Mutating a minibinder against a Synechococcus carrier domain

The helical surface of the carrier domain-containing protein from Synechococcus sp. CBW1004 mixes aliphatic and aromatic side chains with acidic and polar ones. A binder, here a 72-residue minibinder, has to cover the greasy parts without stranding polar groups away from water. All structures and binding outcomes here are predicted, and none are measured.

Target sequence: MASVISEVLNQRPPTRDANFFQLGGDSLFGTKVMTRLSAQLGLDLPPTLLFIAPTVRTLSEQLETLIDQALAQFEVGR

Starting binder: SRVLTFRLIDEDGKEEYEFIVKQDENDGALRYFVKIEDEDGETETIEAKSAKEFKKVLKELADLSIIGILNL

Modelled complex:
Amino acid sequence: MASVISEVLNQRPPTRDANFFQLGGDSLFGTKVMTRLSAQLGLDLPPTLLFIAPTVRTLSEQLETLIDQALAQFEVGR
Amino acid sequence: SRVLTFRLIDEDGKEEYEFIVKQDENDGALRYFVKIEDEDGETETIEAKSAKEFKKVLKELADLSIIGILNL
Repeated sequence: MASVISEVLNQRPPTRDANFFQLGGDSLFGTKVMTRLSAQLGLDLPPTLLFIAPTVRTLSEQLETLIDQALAQFEVGR
Repeated sequence: SRVLTFRLIDEDGKEEYEFIVKQDENDGALRYFVKIEDEDGETETIEAKSAKEFKKVLKELADLSIIGILNL
């Protein structure tokens, strides 16, 4: 199992700047994607986040920020 | 005691990850665990060496989940 985690760390995906809506995504599908992601992560992600961060790069940055905020709240004050 | 959990499925949907932060009841120290469950239901729990390692793995797996869900 430790080797699996190491393999994931070594396979960092490239940054992607393609706009989800320019790739043929629409607003309804985008909302469904964000709902699924929120459920998988156990985070309360706004469904509109994809519309303001419509690339893999920008969405990943927003998700990273939300994860950091959740950890900071848990570490500091609960 | 307090627990914070993030759940992730790898991009193939075959493994589920739980990233767990537990606060020790006795001294309040934070401990970081990664629990991995495969599609057969077999599980393994590994304690991360540091908060830095825990966060790095969590963020990388979350990024892969985004790519898999967006089909990119």

Each round mutates the reference, the best design so far. Target residues are marked as such, and all others belong to the binder.

Round 1 tries R7→N and L70→I. R7, on the first strand, grazes target Q40 and L41, while L70, on the helix, rests against target F20 and V56. Under these mutations, predicted affinity holds steady, and the start remains the reference. N7 makes a backbone hydrogen bond with target L41, but I70 only skims target V33 and V56, so a gain may offset a loss.

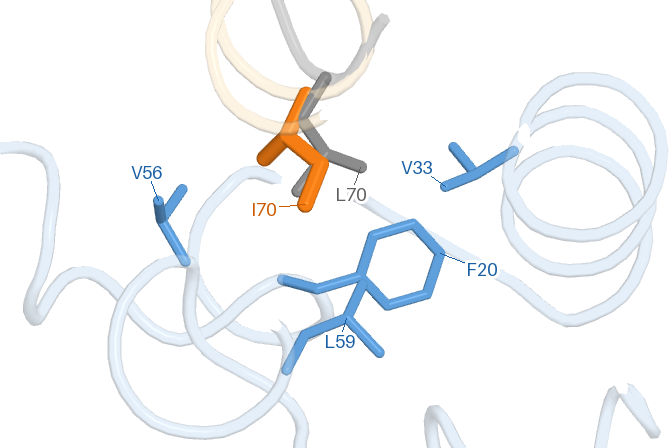
L70→I beside target F20, V33, V56 and L59, with the old side chain gray, the new one orange and target residues blue. Each close-up shows one of several predicted models, with close polar atoms joined by dashes; only those that persist from model to model count as bonds in the text.

Round 2 brings Y17→M on the second strand and L61→V on the helix, both without steady target contact. After the pair, the binder likely binds as before, by prediction, and neither is kept. M17 merely brushes target I5.

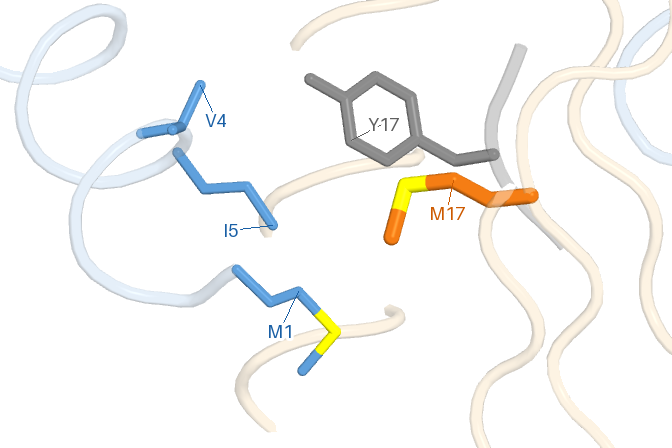
Y17→M near target M1, V4 and I5.

Round 3 combines K59→F and L70→M on the helix. K59 forms salt bridges with target E64 and D68, and L70 meets target F20 and V56. The predicted affinity flag is up, and this becomes the reference. F59 lies against target E64 and I67, M70 keeps target F20, and K55 now pairs with target D68. Added nonpolar contact with a replacement salt bridge may help, though neither mutation is isolated.

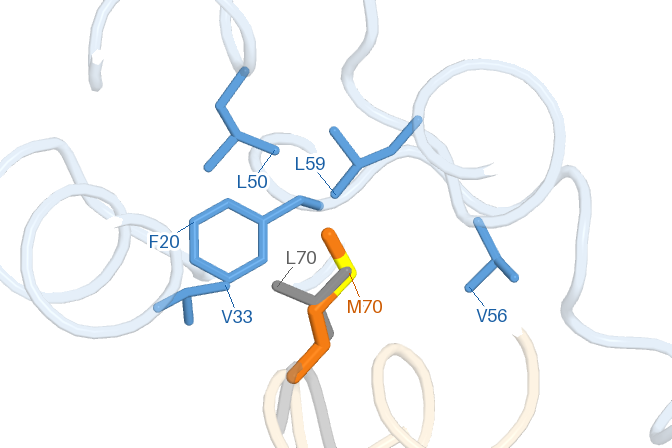
L70→M among target F20, V33, L50, V56 and L59.

Round 4 tests R7→K and E44→M. R7 now hydrogen-bonds to target Q40, backbone to backbone, and E44, on the fourth strand, grazes target M1. Under these changes, modelled affinity is level, so the reference stays. K7 keeps the bond, which needs no particular side chain, and M44 finds no lasting partner.

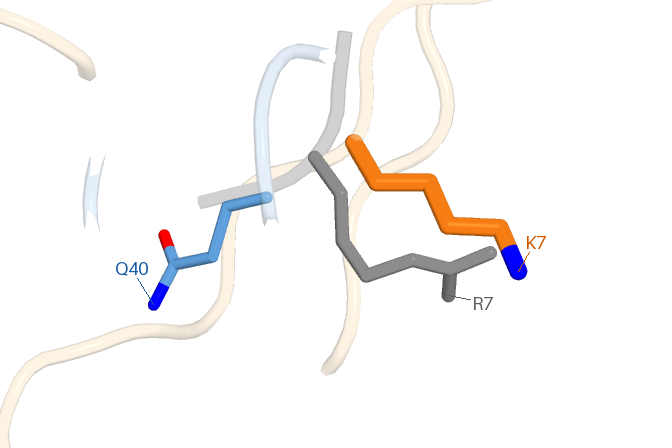
R7→K beside target Q40.

Round 5 makes F59→Y and I66→T. F59 touches target E64 and I67, while helix residue I66 nestles among target L37, V56, L59, S60 and L63. After both, the binder is expected to bind more loosely, and they are dropped. Y59 adds a hydrogen bond to target D68, but T66 retains only target V56 and L59. A small polar residue may fill this largely greasy pocket poorly.

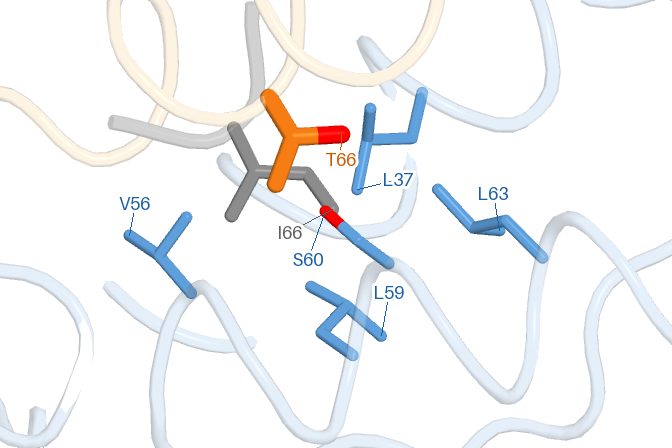
I66→T among target L37, V56, L59, S60 and L63.

Round 6 pairs L30→F with L58→I. L30, on the third strand, contacts target F74 and E75, and L58, on the helix, contacts target I67. The computed affinity flag is flat, and neither is kept. Both replacements hold the same partners, which may explain the tie.

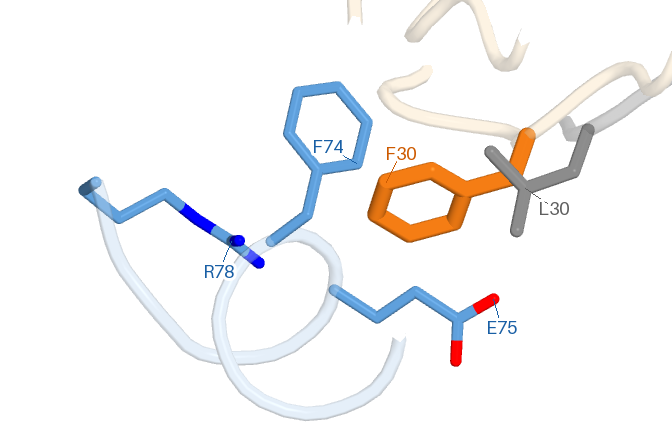
L30→F near target F74, E75 and R78.

Round 7 applies F6→P to a first-strand ring that covers target I67, A70 and L71. Under this mutation, predicted affinity falls sharply, and it is discarded. P6 touches target L41 instead, and L4 loses target F74. Proline removes both the aromatic ring and a backbone NH, probably costing packing and distorting the strand.

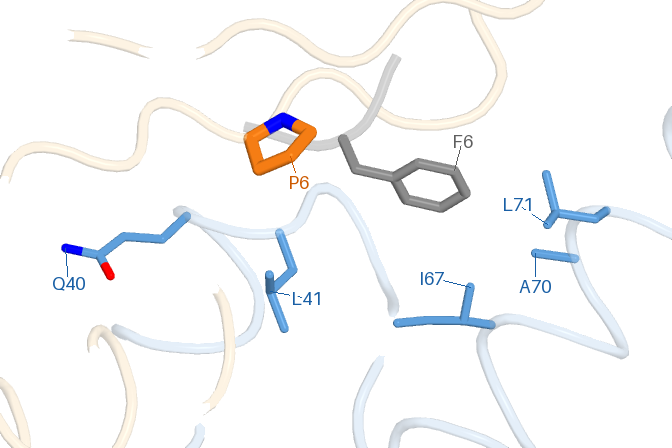
F6→P with target Q40, L41, I67, A70 and L71.

Round 8 tries G28→E at a third-strand position with no steady target contact. After it, the binder is expected to bind as before, and the reference stands. E28 likewise finds no partner.

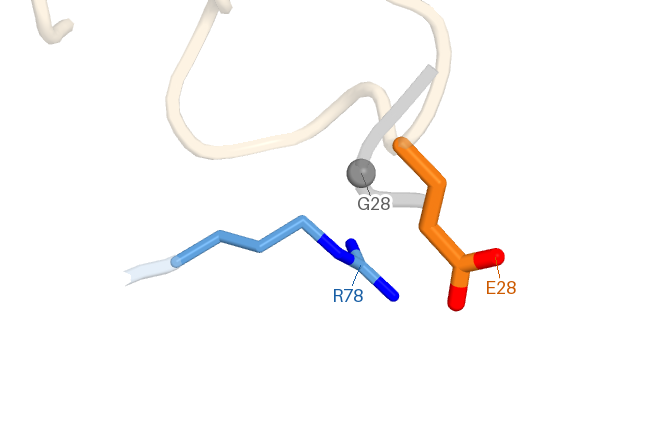
G28→E with target R78.

Round 9 tests I66→V in the pocket lined by target L37, V56, L59, S60 and L63. The predicted affinity flag is flat, so I66 stays. V66 gives up target S60 and L63, while F6 gains target L43 and M70 gains target T55 and V56, perhaps compensating.

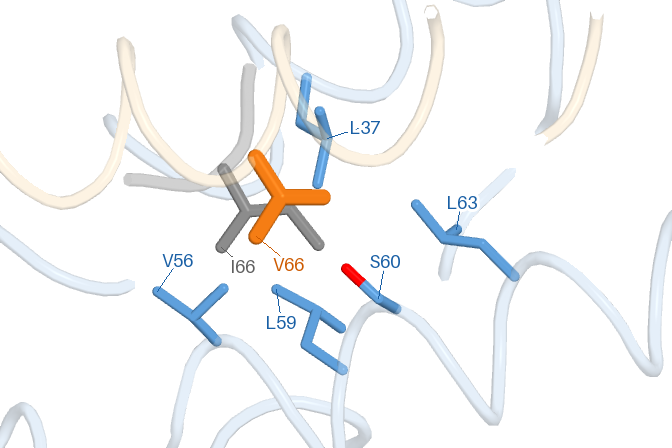
I66→V among target L37, V56, L59, S60 and L63.

Round 10 combines D63→E and I66→H. Beside the I66 pocket, D63 forms a salt bridge with target R16 and a hydrogen bond with target S60. Under the pair, modelled affinity goes down, and both are dropped. E63 keeps only the salt bridge, while H66 preserves the pocket contacts and bonds to target S60. Burying polar histidine may cost more than that bond repays.

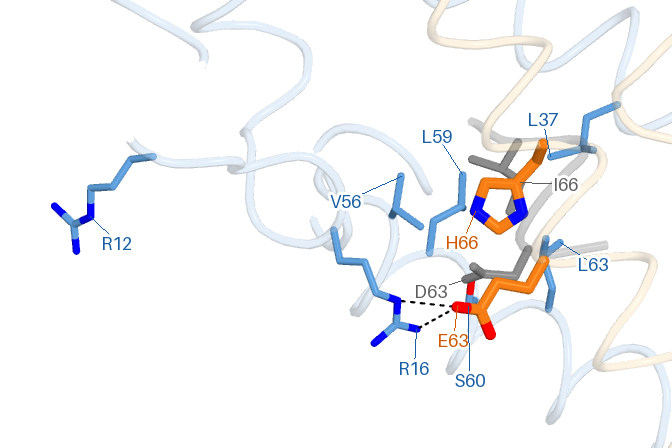
I66→H and D63→E with target R12, R16, L37, V56, L59, S60 and L63.

Round 11 makes V21→Y and I66→Y. V21, on the second strand, touches target F74, and I66 occupies its pocket. After these, the binder is predicted to bind more loosely, and neither is kept. Y21 gains a hydrogen bond to target E75, but Y66 holds only target L37 and L59. F6 loses target A70 and L30 loses target F74, suggesting that the added bulk disturbs the fit.

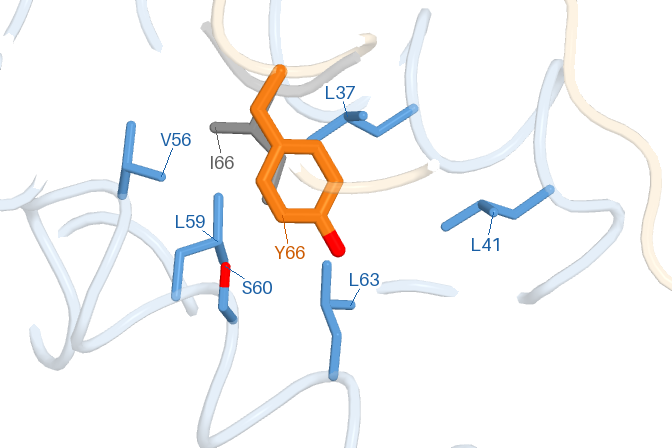
I66→Y among target L37, L41, V56, L59, S60 and L63.

Round 12 brings R2→L and E25→R. R2, on the first strand, lies against target F74 and hydrogen-bonds to its backbone, while loop residue E25 brushes target R78. The computed affinity flag is down, and the reference stands. L2 keeps the packing without the bond, a plausible cost, and R25 has no steady contact.

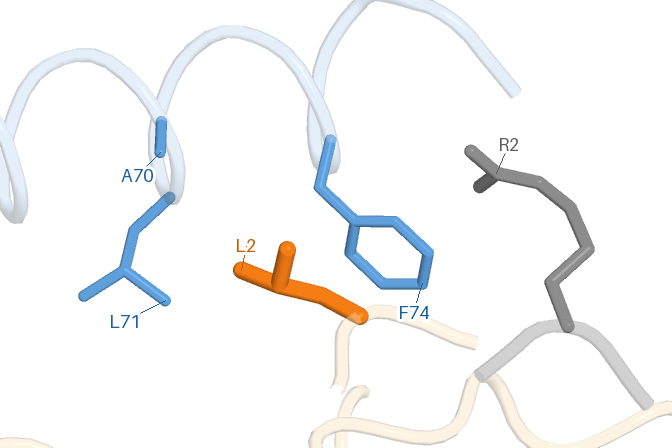
R2→L near target A70, L71 and F74, with the old binder laid onto the new pose.

Round 13 pairs R7→K with F59→M. R7 has its backbone bond to target Q40, and F59 meets target E64 and I67. Under these mutations, predicted affinity goes up, and both enter the reference. K7 keeps the bond, M59 contacts target L63 and E64, and K55 trades target L71 for a salt bridge with target E64. Flexible methionine may let its neighbours settle, but the credit belongs to the pair.

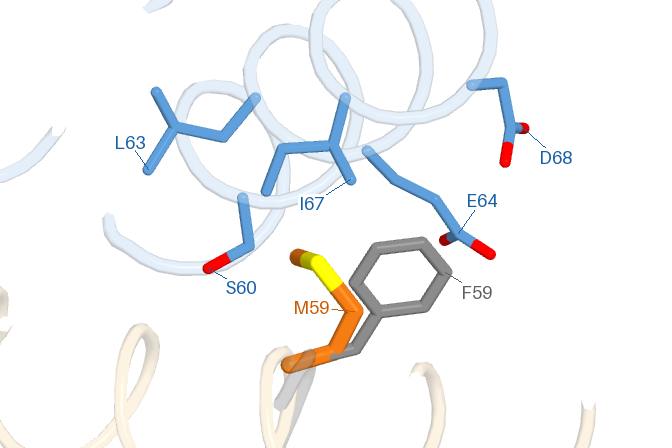
F59→M beside target S60, L63, E64, I67 and D68.

Round 14 tries A62→M on the helix, where alanine scarcely reaches target L63. After it, the binder is expected to bind tighter, and M62 joins the reference. It packs against target L41 and L63, and D63 gains target V56. The longer side chain probably fills nonpolar space that alanine leaves empty.

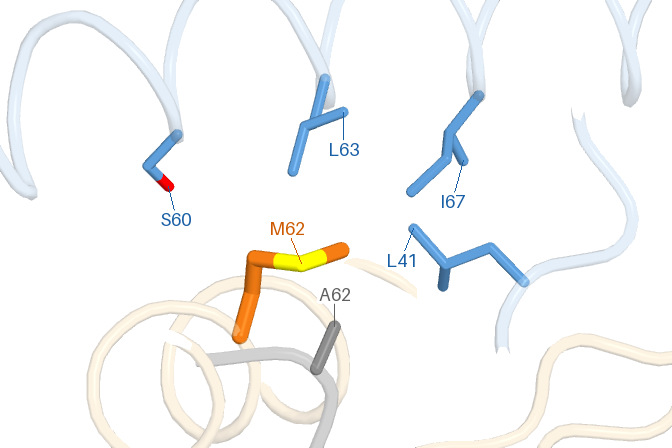
A62→M among target L41, S60, L63 and I67.

Round 15 tests L8→F and M59→F. L8, on the first strand, rests on target L41, and M59 on target E64. The predicted affinity flag is down, and both are dropped. F59 adds target I67, but F8 loses target L41 and only grazes target Q40, while L4 and F6 lose target A70. The larger residue may unseat the strand.

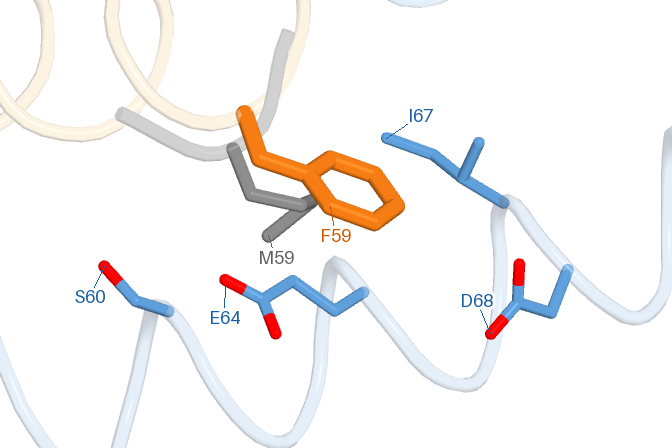
M59→F beside target S60, E64, I67 and D68.

Round 16 combines L30→F and M59→F. L30 touches target F74 and E75, and M59 touches target E64. Under this pair, modelled affinity holds steady, as does the reference. F59 gains target I67 and Y32 bonds to target E75, but K55 loses its salt bridge with target E64. These may cancel, so any advantage of methionine at 59 seems to depend on context.

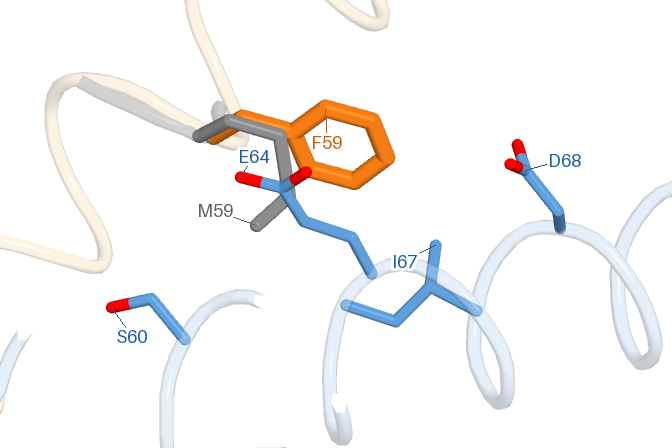
M59→F with target S60, E64, I67 and D68.

Round 17 makes I66→V and L72→Q. I66 contacts target L37, V56, L59 and S60, and the terminal L72 skims target L23 and V56. After both, the binder is predicted to bind more loosely, and neither is kept. V66 retains only target L37 and V56, and Q72 hydrogen-bonds to target R36. Since valine alone is tolerated in round 9, either Q72 or the changed surroundings may be responsible.

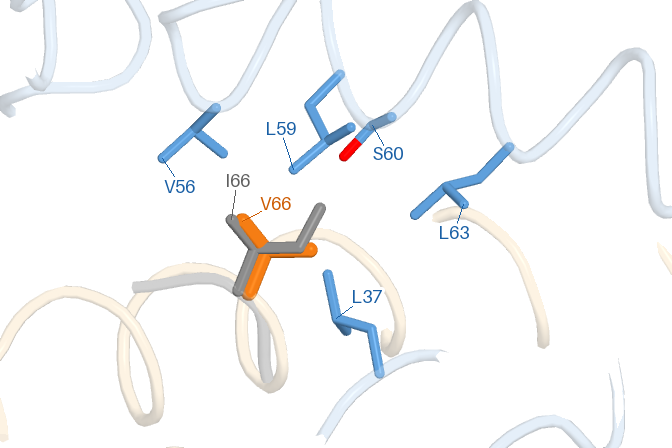
I66→V with target L37, V56, L59, S60 and L63.

Round 18 brings K7→R and I67→E. K7 both bonds to and leans on target Q40, while the binder's I67, on the helix, covers target P13 and V56. The computed affinity flag is down, and the reference stands. R7 keeps only the backbone bond, E67 shifts to target P14, and D63 loses target V56. A carboxylate probably suits this nonpolar patch poorly, although its effect is not isolated.

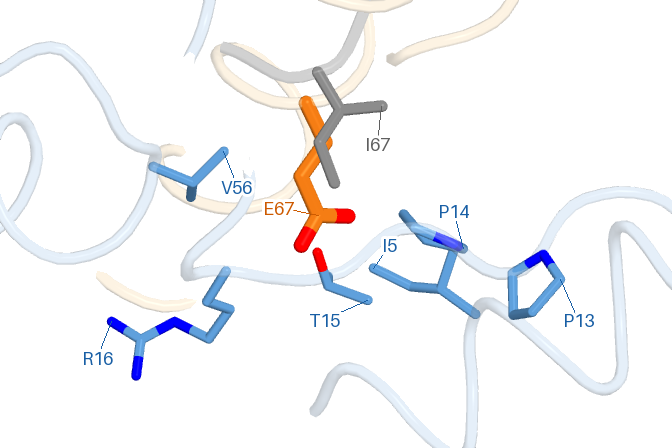
I67→E near target I5, P13, P14, T15, R16 and V56.

The best design is the reference from round 14, carrying R7→K, K59→M, A62→M and L70→M. It is predicted to bind far better than the start, with a confidently modelled interface.

Final binder: SRVLTFKLIDEDGKEEYEFIVKQDENDGALRYFVKIEDEDGETETIEAKSAKEFKKVLMELMDLSIIGIMNL

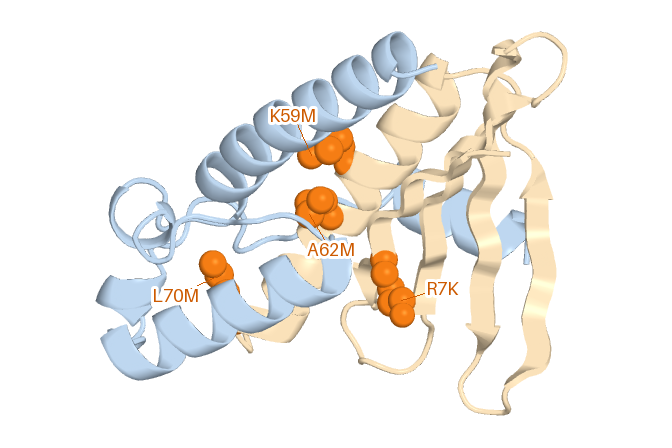
The final complex, with the target pale blue, the binder pale orange and side chains that differ from the start as orange spheres.

The predictions favor a binder that presents nonpolar side chains from both sheet and helix. On the sheet, L4 and aromatic F6 cover target A70 and L71, L8 meets target L41, and V21 and L30 contact target F74. On the helix, they favor methionine at 62 reaching target L41 and L63, a branched aliphatic residue at 66 against target L37, V56 and L59, and nonpolar residues at 59, 67 and 70.

The favored design also keeps polar links from R2 to the backbone of target F74, from the backbone at 7 to target Q40, from K55 to target E64 and D68, and from D63 to target R16 and S60. The predictions weigh most clearly against proline at 6. Paired mutations also caution against polar or aromatic residues at 66, a bulky ring at 8, an acid at 67 and loss of the hydrogen bond at 2.